Our target is glyoxalase/bleomycin resistance protein/dioxygenase.

Its sequence: MVKKVDHIGIAVSNLDDALEFYEKVLGMSLQGIEIVEEQKVKVAFLPIGDTEIELLESTDKEGPIAKFIEKKGEGIQHIAYRVDDIEKALEEMRQKGIRLIDEKPRYGAGGAKIAFLHPKSTKGVLVELCQRD

The starting nanobody, numbered sequentially along its chain: QVQLQESGGGLEQPGGSLRLSCATSGVTGSIIISGWYRQAPGKQRELVATFSKGGSTYYADFVEGRFTISRDNAKNTVYLQMNGLRPEDTAVYYCHAYLRGSGGGPGGSYWGQGTQVTVSS

This is the structural model for those sequences.
Amino acid sequence: MVKKVDHIGIAVSNLDDALEFYEKVLGMSLQGIEIVEEQKVKVAFLPIGDTEIELLESTDKEGPIAKFIEKKGEGIQHIAYRVDDIEKALEEMRQKGIRLIDEKPRYGAGGAKIAFLHPKSTKGVLVELCQRD
Amino acid sequence: QVQLQESGGGLEQPGGSLRLSCATSGVTGSIIISGWYRQAPGKQRELVATFSKGGSTYYADFVEGRFTISRDNAKNTVYLQMNGLRPEDTAVYYCHAYLRGSGGGPGGSYWGQGTQVTVSS
């Protein structure tokens, strides 16, 4: 089923400010920035080992990252697990009684196929299933 | 082997233009982000512009609308059109590709050898 932690998404109020911490204090390297218009988010990619930190700044005060920060402050917004076949994984989750946010895959940052599981079924963590090419 | 090959650097006058090209070969996975970085003498390398797989672009603040990144998918080539050049733009410009592996393909960060851009003062 899941193979590895694909990435951890971290909600931040200001991307440039957060990058100062991750690059200068933690010594990580920014590998790119992408604006994902459909999700109203600016994403910074910070790989480490065989996983990745994704810093998420909202581009819209009504977007999901802005609403997350409004309710919970800055912090880990989701954890993404890599799967080989997301449609099959979603079918297995449904058969196991897991509540789905996304009934079908959609596209996320970096062009990955993604789907979210509802925190009510995941012990309170927003879980993303993520398939790469 | 992923290979990035830059061209188009050179000497220009302030206010002039240059177009950098980066041809990509050997990719067996998916390039998530293509981009240009620069490094001036005595400075750290800094991001100039990126072009995502989905077509989104991002520019560093110092670009101030003067540069445009674009991609020709048929040629597997990424361009940086540089207009309104200033002496402060003098640097080695590096093409960059970030891949994140899928289906067993290796991921990683790949760089060209760099092309010198010099803007006379």

Every structure and binding outcome here is a computed prediction, and none has been measured.

## Mutant 1: S109R

We begin in the binder's CDR3, where S109 hydrogen-bonds to Q31 on a target strand, and we change it to arginine. What follows for predicted binding is severe impairment, so the starting design remains our reference for comparison. The model can no longer place the nanobody reliably. We have no new contacts to inspect, but a long, charged side chain may simply not fit beside Q31.

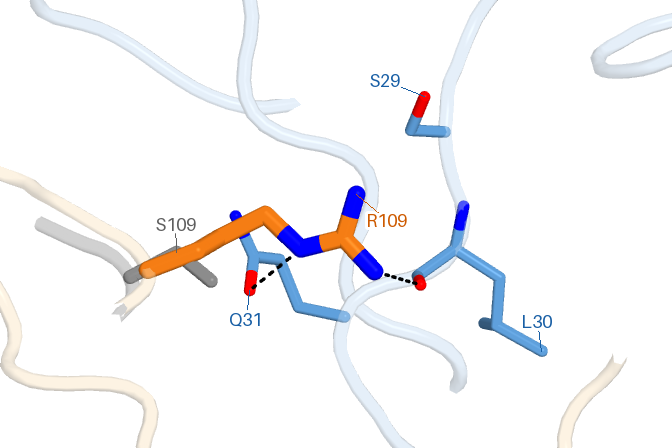
S109R near target S29, L30 and Q31, with the old side chain in gray, the new one in orange and target residues in blue. These views use one predicted model apiece and draw its polar contacts as dashes; the discussion ignores those that don't recur across predictions.

## Mutant 2: R100D

Binder R100, also in CDR3, forms salt bridges with target D6, E52 and E54, while lying against the similarly charged R132. Suppose we make it aspartate. It seems that this change is highly unfavorable to predicted binding, and we leave it behind. No dependable binding mode emerges. The likely reason is that we have put a negative charge into an acidic patch, turning attraction into repulsion.

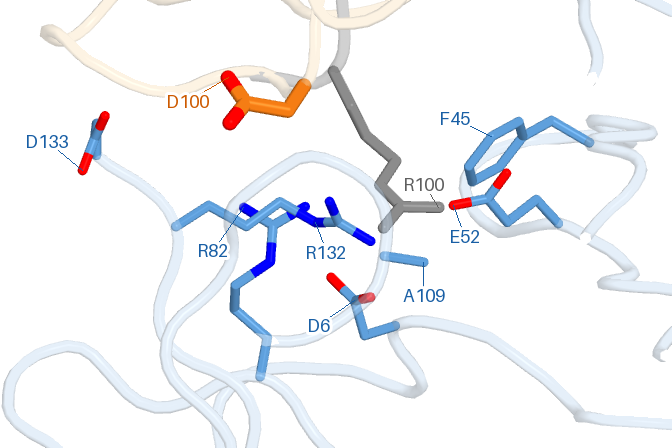
R100D with target D6, E52, R82, R132 and D133 among the surrounding residues.

## Mutant 3: Y98F and S102G

Now we take two hydroxyls out of CDR3. Binder Y98 rests against target Q31, F45 and P47 and hydrogen-bonds to E52, while binder S102 hydrogen-bonds to the backbone of target D133. With Y98F and S102G, predicted affinity drops steeply, and the reference stands. Again the model cannot settle on a complex. Losing either hydrogen bond could be responsible, and this mutant cannot tell us which.

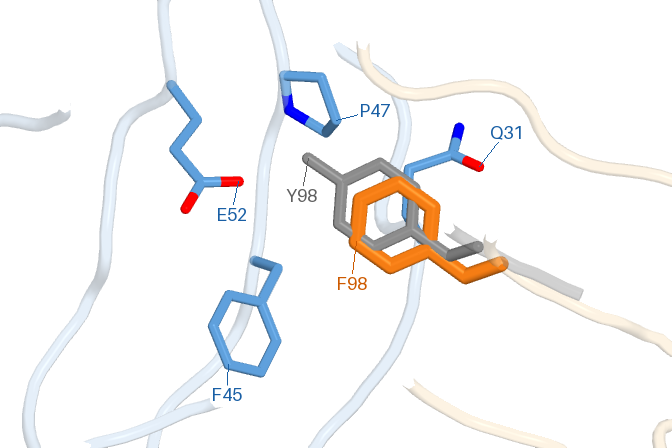
Y98F beside target Q31, F45, P47 and E52.

## Mutant 4: K53R and G101K

In CDR2, binder K53 makes a salt bridge with target D133, and in CDR3, binder G101 just grazes target R82. We change them to arginine and lysine, respectively. This mutant's predicted affinity is essentially maintained, so we keep the reference. The arginine preserves the salt bridge, and the new lysine finds no lasting partner. Presumably either positive side chain can serve D133.

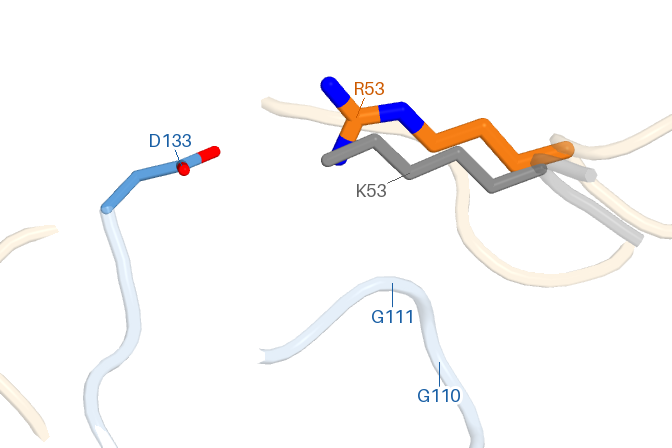
K53R near target G110, G111 and D133.

## Mutant 5: I33L and G104D

The binder's I33, in CDR1, sits against target F45, while its G104, in CDR3, has no regular contact with the target. We try leucine and aspartate there. Per the model, binding moves sharply upward, and this mutant becomes the reference.

The leucine touches target G32 as well as F45, and the aspartate still has no partner. Binder Y37 gains a hydrogen bond to the backbone of target Q31, and binder R100 gains one to the backbone of target D6, although binder T50 loses its bond to the backbone of target I33. Leucine branches farther from the backbone than isoleucine, which may let the nanobody sit better on the strand. But the aspartate could act through the shape of CDR3, so we cannot divide the credit.

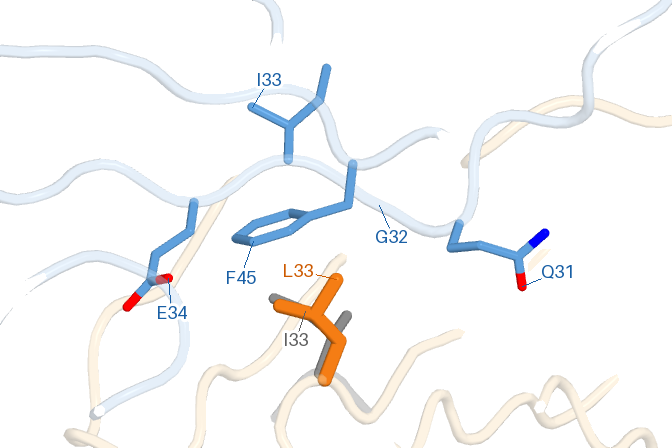
Binder I33L beside the target's Q31 to E34 stretch and F45.

## Mutant 6: R100D

We return to R100D in this new background. Here binder R100 pairs with target D6 and E52 and bonds to the D6 backbone, with the positive R82 and R132 close by. The predicted affinity of the aspartate mutant trails far behind that of the reference, which we retain. The model finds no convincing arrangement. Those nearby target arginines might seem to invite an acid, but repulsion from D6 and E52 apparently dominates.

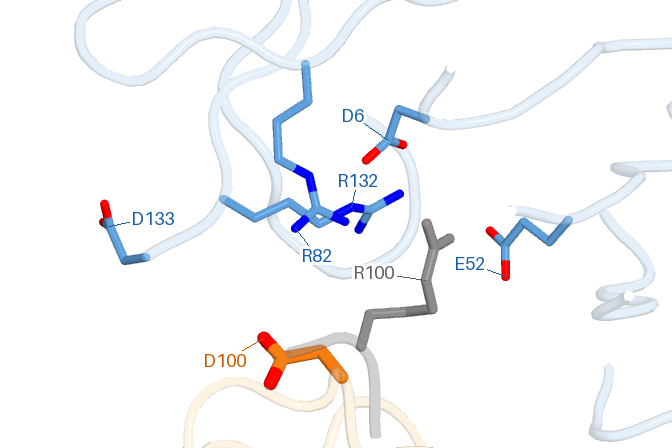
R100D among target D6, E52, R82, R132 and D133.

## Mutant 7: L33F and R100D

Next we combine R100D, at that same charged site, with phenylalanine in place of binder L33, which contacts target G32 and F45. The predicted result is a major impairment, and neither change is kept.

This time we have a structure to read. The aspartate has none of the arginine's salt bridges and only brushes target D133. The phenylalanine spreads over target G32, I33, E34 and F45, while binder S52 loses a hydrogen bond to target E34 and binder Y98 comes away from F45. R100D is damaging enough by itself that we cannot judge the ring from this pair.

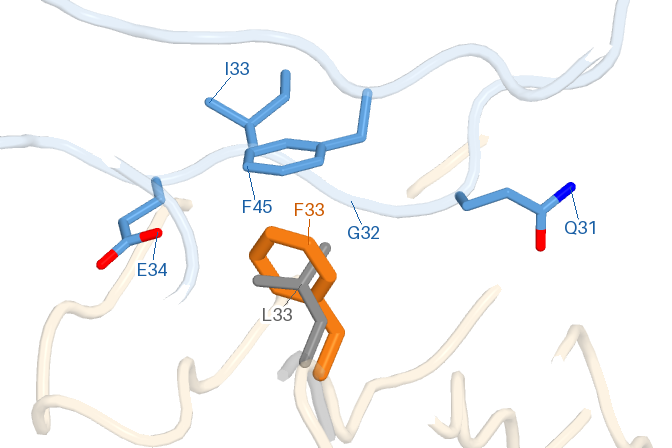
Binder L33F alongside target Q31, G32, I33, E34 and F45.

## Mutant 8: K53L and S102Y

Both of these binder positions lie near target D133: K53 forms its salt bridge there, and S102 in this reference lightly touches D133 and R82. Leucine and tyrosine, placed together in the reference, appear strongly unfavorable to computed binding, so we move on without them.

The leucine only skims target G110, and the tyrosine leans on target R132 and D133. Binder R100 picks up a salt bridge to target E54 but loses its bond to the D6 backbone. The cost could come from the missing lysine charge, from tyrosine displacing CDR3, or from both.

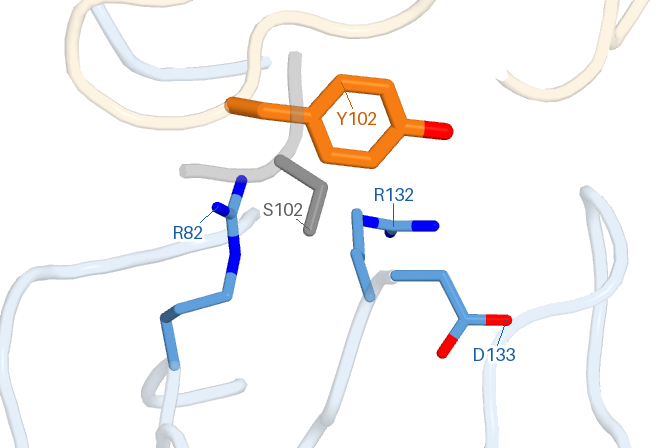
S102Y next to target R82, R132 and D133.

## Mutant 9: L33F and S109Y

Here we introduce two aromatic rings. One replaces binder L33, against target G32 and F45, and the other replaces binder S109, which bonds to target Q31. With both in place, affinity is expected to fall a long way, and the reference is unchanged.

The phenylalanine again covers target G32 through E34 and F45, and the tyrosine lies against target Q31 and P47. Meanwhile, binder I32 leaves target G110, binder Y37 loses its bond to the Q31 backbone, and binder Y98 leaves F45. This looks like crowding, though we cannot assign it to one ring.

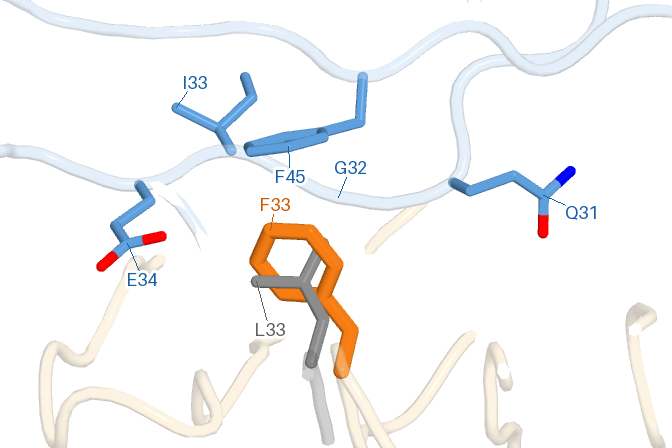
Binder L33F with target Q31, G32, I33, E34 and F45 around it.

## Mutant 10: S52N and S56F

Let's turn to CDR2. Binder S52 touches and hydrogen-bonds to target E34, and binder S56 bonds to the backbone of target I35. We change them to asparagine and phenylalanine. The mutant's predicted affinity decreases, so we stay with the reference.

The asparagine keeps the E34 bond and reaches target G110. The phenylalanine, unable to hydrogen-bond through its side chain, meets target Y107 instead. The whole nanobody shifts: its Y58 gains contact with target I35, but its L33 trades target G32 for E34, and its Y37 lets go of the backbone at target L30 and Q31. The new contacts probably fail to repay those lost along the strand.

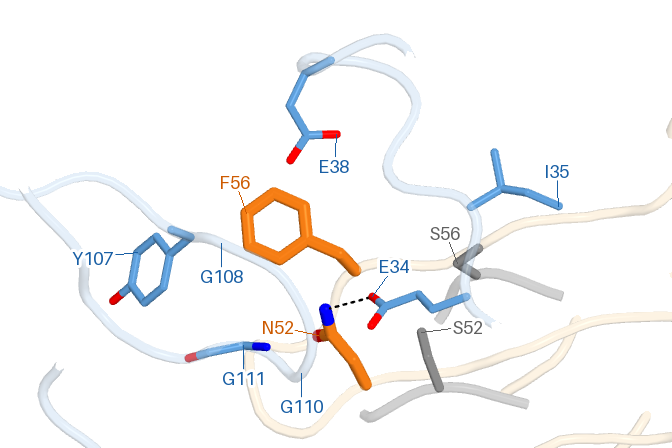
S52N and S56F near target E34, I35, Y107 and G110.

## Mutant 11: L33F

Now we take L33F alone, at the CDR1 position that meets target G32 and F45. Per the model, binding moves steeply downward, and we keep leucine.

The ring adds contacts with target I33 and E34, and binder T50 regains its backbone partner. However, binder I32 loses target G110, and the hydrogen bonds from binder Y37 and S52 to target Q31 and E34 disappear. Phenylalanine is probably too bulky here. Notice that a side chain can touch more of the target while the interface as a whole suffers.

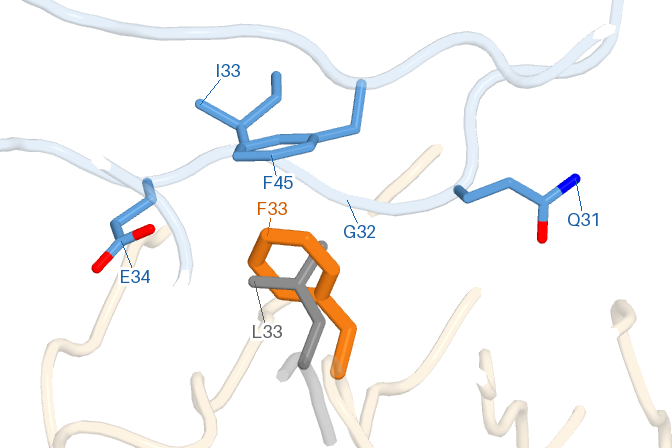
The single binder change L33F against target Q31 to E34 and F45.

## Mutant 12: Y98F

Binder Y98 lies among target Q31, F45, P47 and E52, with its hydroxyl bonded to E52. We remove just that hydroxyl. The predicted affinity with Y98F falls far short of the reference's, so tyrosine stays. The model loses any reliable placement of the nanobody. Since the ring remains, we can infer that the bond to E52 is a key anchor, and its loss could also account for mutant 3.

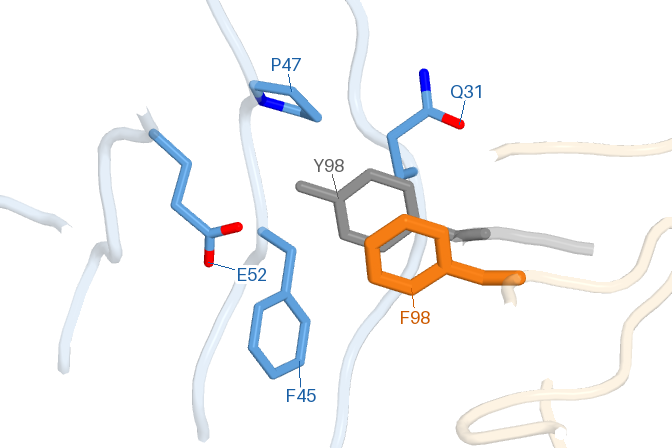
The single change Y98F among target Q31, F45, P47 and E52.

## Mutant 13: S109G

Back at binder S109, hydrogen-bonded to target Q31, we change serine to glycine. What follows for predicted binding is a clear enhancement, and we adopt this mutant as the reference.

Glycine has only a glancing contact with Q31, and the gains lie elsewhere. Binder Y37 switches its backbone bond from target Q31 to G32, binder L47 now touches G32 too, and binder T50 bonds to the backbone of target I33. Extra room or flexibility may let the nanobody settle against the strand. That would fit the poor showing of arginine here, and it suggests the serine's hydrogen bond is dispensable.

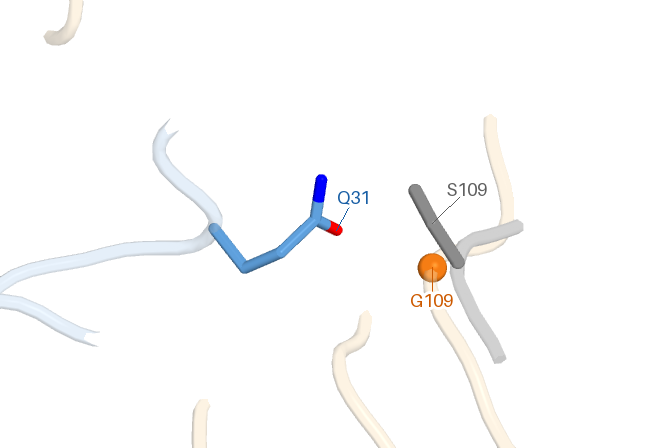
S109G next to target Q31.

## Mutant 14: I32D and S52A

Binder I32, in CDR1, now touches target F45 and G110, and binder S52 rests against target E34. We substitute aspartate and alanine. The pair seems largely inconsequential for predicted binding, and we do not carry it forward.

The aspartate makes no persistent contact, while the alanine stays against E34. Binder L33 and T50 gain contacts along target Q31 to I33, but binder Y37 and S56 lose their backbone bonds, and binder K53 loses its salt bridge. Gains may offset losses, though the contacts do not clearly explain the tie.

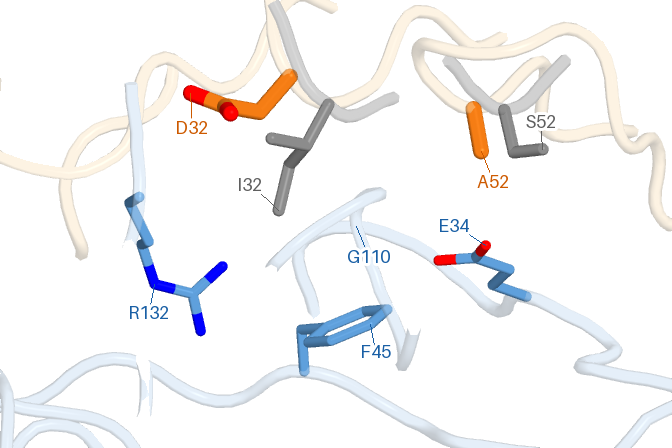
I32D and S52A near target E34, F45, G110 and R132.

## Mutant 15: S102A

In the current reference, binder S102 bonds to the backbone of target D133 through both its side chain and its own backbone. With alanine there, predicted affinity stays about where it is, and serine remains. The backbone-to-backbone bond survives, and the methyl group rests against D133. The hydroxyl therefore seems to add little.

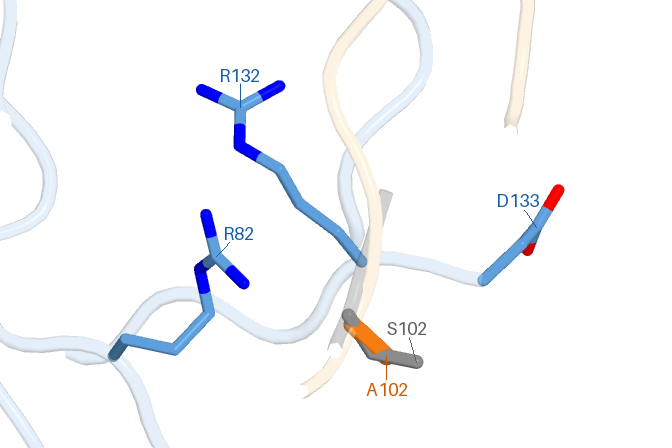
S102A beside target R82, R132 and D133.

## Mutant 16: R100F

Binder R100 still pairs with target D6 and E52, bonds to the D6 backbone, and sits near the positive K4, R82 and R132. We try an uncharged phenylalanine. This mutant's predicted affinity decreases, though less drastically than with aspartate, and we keep arginine.

The ring lies against target E52, R82 and R132, but the salt bridges are gone and binder Y98 no longer nestles against E52. Filling the space without repelling the acids probably softens the loss, but it does not replace a complementary charge.

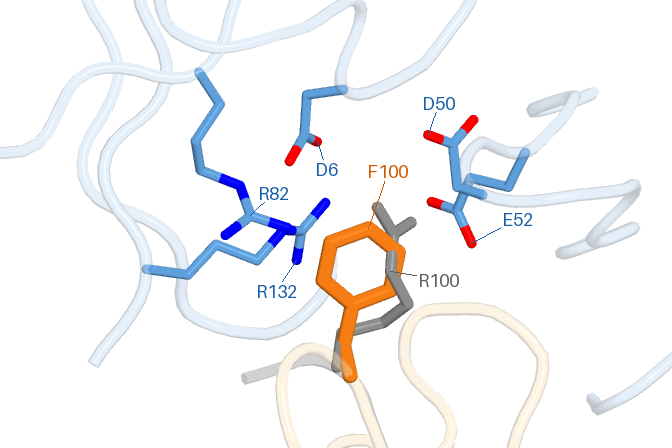
R100F among target D6, D50, E52, R82 and R132.

## What this target wants

Our best design is mutant 13, carrying I33L, G104D and S109G. Its modelled interface is confident, and it is predicted to bind far better than the start.

Its sequence: QVQLQESGGGLEQPGGSLRLSCATSGVTGSIILSGWYRQAPGKQRELVATFSKGGSTYYADFVEGRFTISRDNAKNTVYLQMNGLRPEDTAVYYCHAYLRGSGDGPGGGYWGQGTQVTVSS

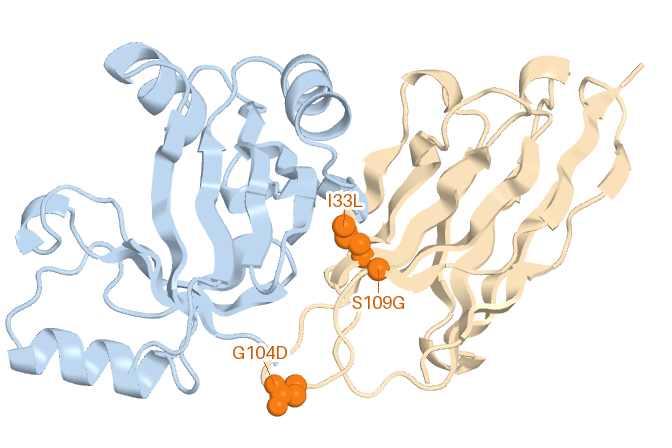
The whole final complex, with the target in pale blue, the binder in pale orange and side chains that differ from the start as orange spheres.

Above all, the predictions favor two CDR3 anchors: arginine at binder position 100, facing target D6 and E52, and tyrosine at 98, with its ring against target F45 and P47 and its hydroxyl on E52.

They also favor a close fit along the target's Q31 to I35 strand, with a medium-sized aliphatic side chain at binder position 33 and glycine at 109. Leucine at 33 arrives together with aspartate at 104, so their separate contributions remain unknown. Binder Y37, T50 and S56 hydrogen-bond to that strand's backbone, while binder L47, Y58 and H96 lie against it.

There is more freedom near target D133, where lysine or arginine appears to suit binder position 53, and serine or alanine suits 102. Binder positions 32 and 52 also tolerate the aspartate and alanine pair.

The predictions argue against an acid or a neutral ring at binder position 100, loss of the hydroxyl at 98, phenylalanine at 33 and arginine at 109. Aromatic side chains at 56, 102 and 109 also call for caution, though we see each only alongside another change.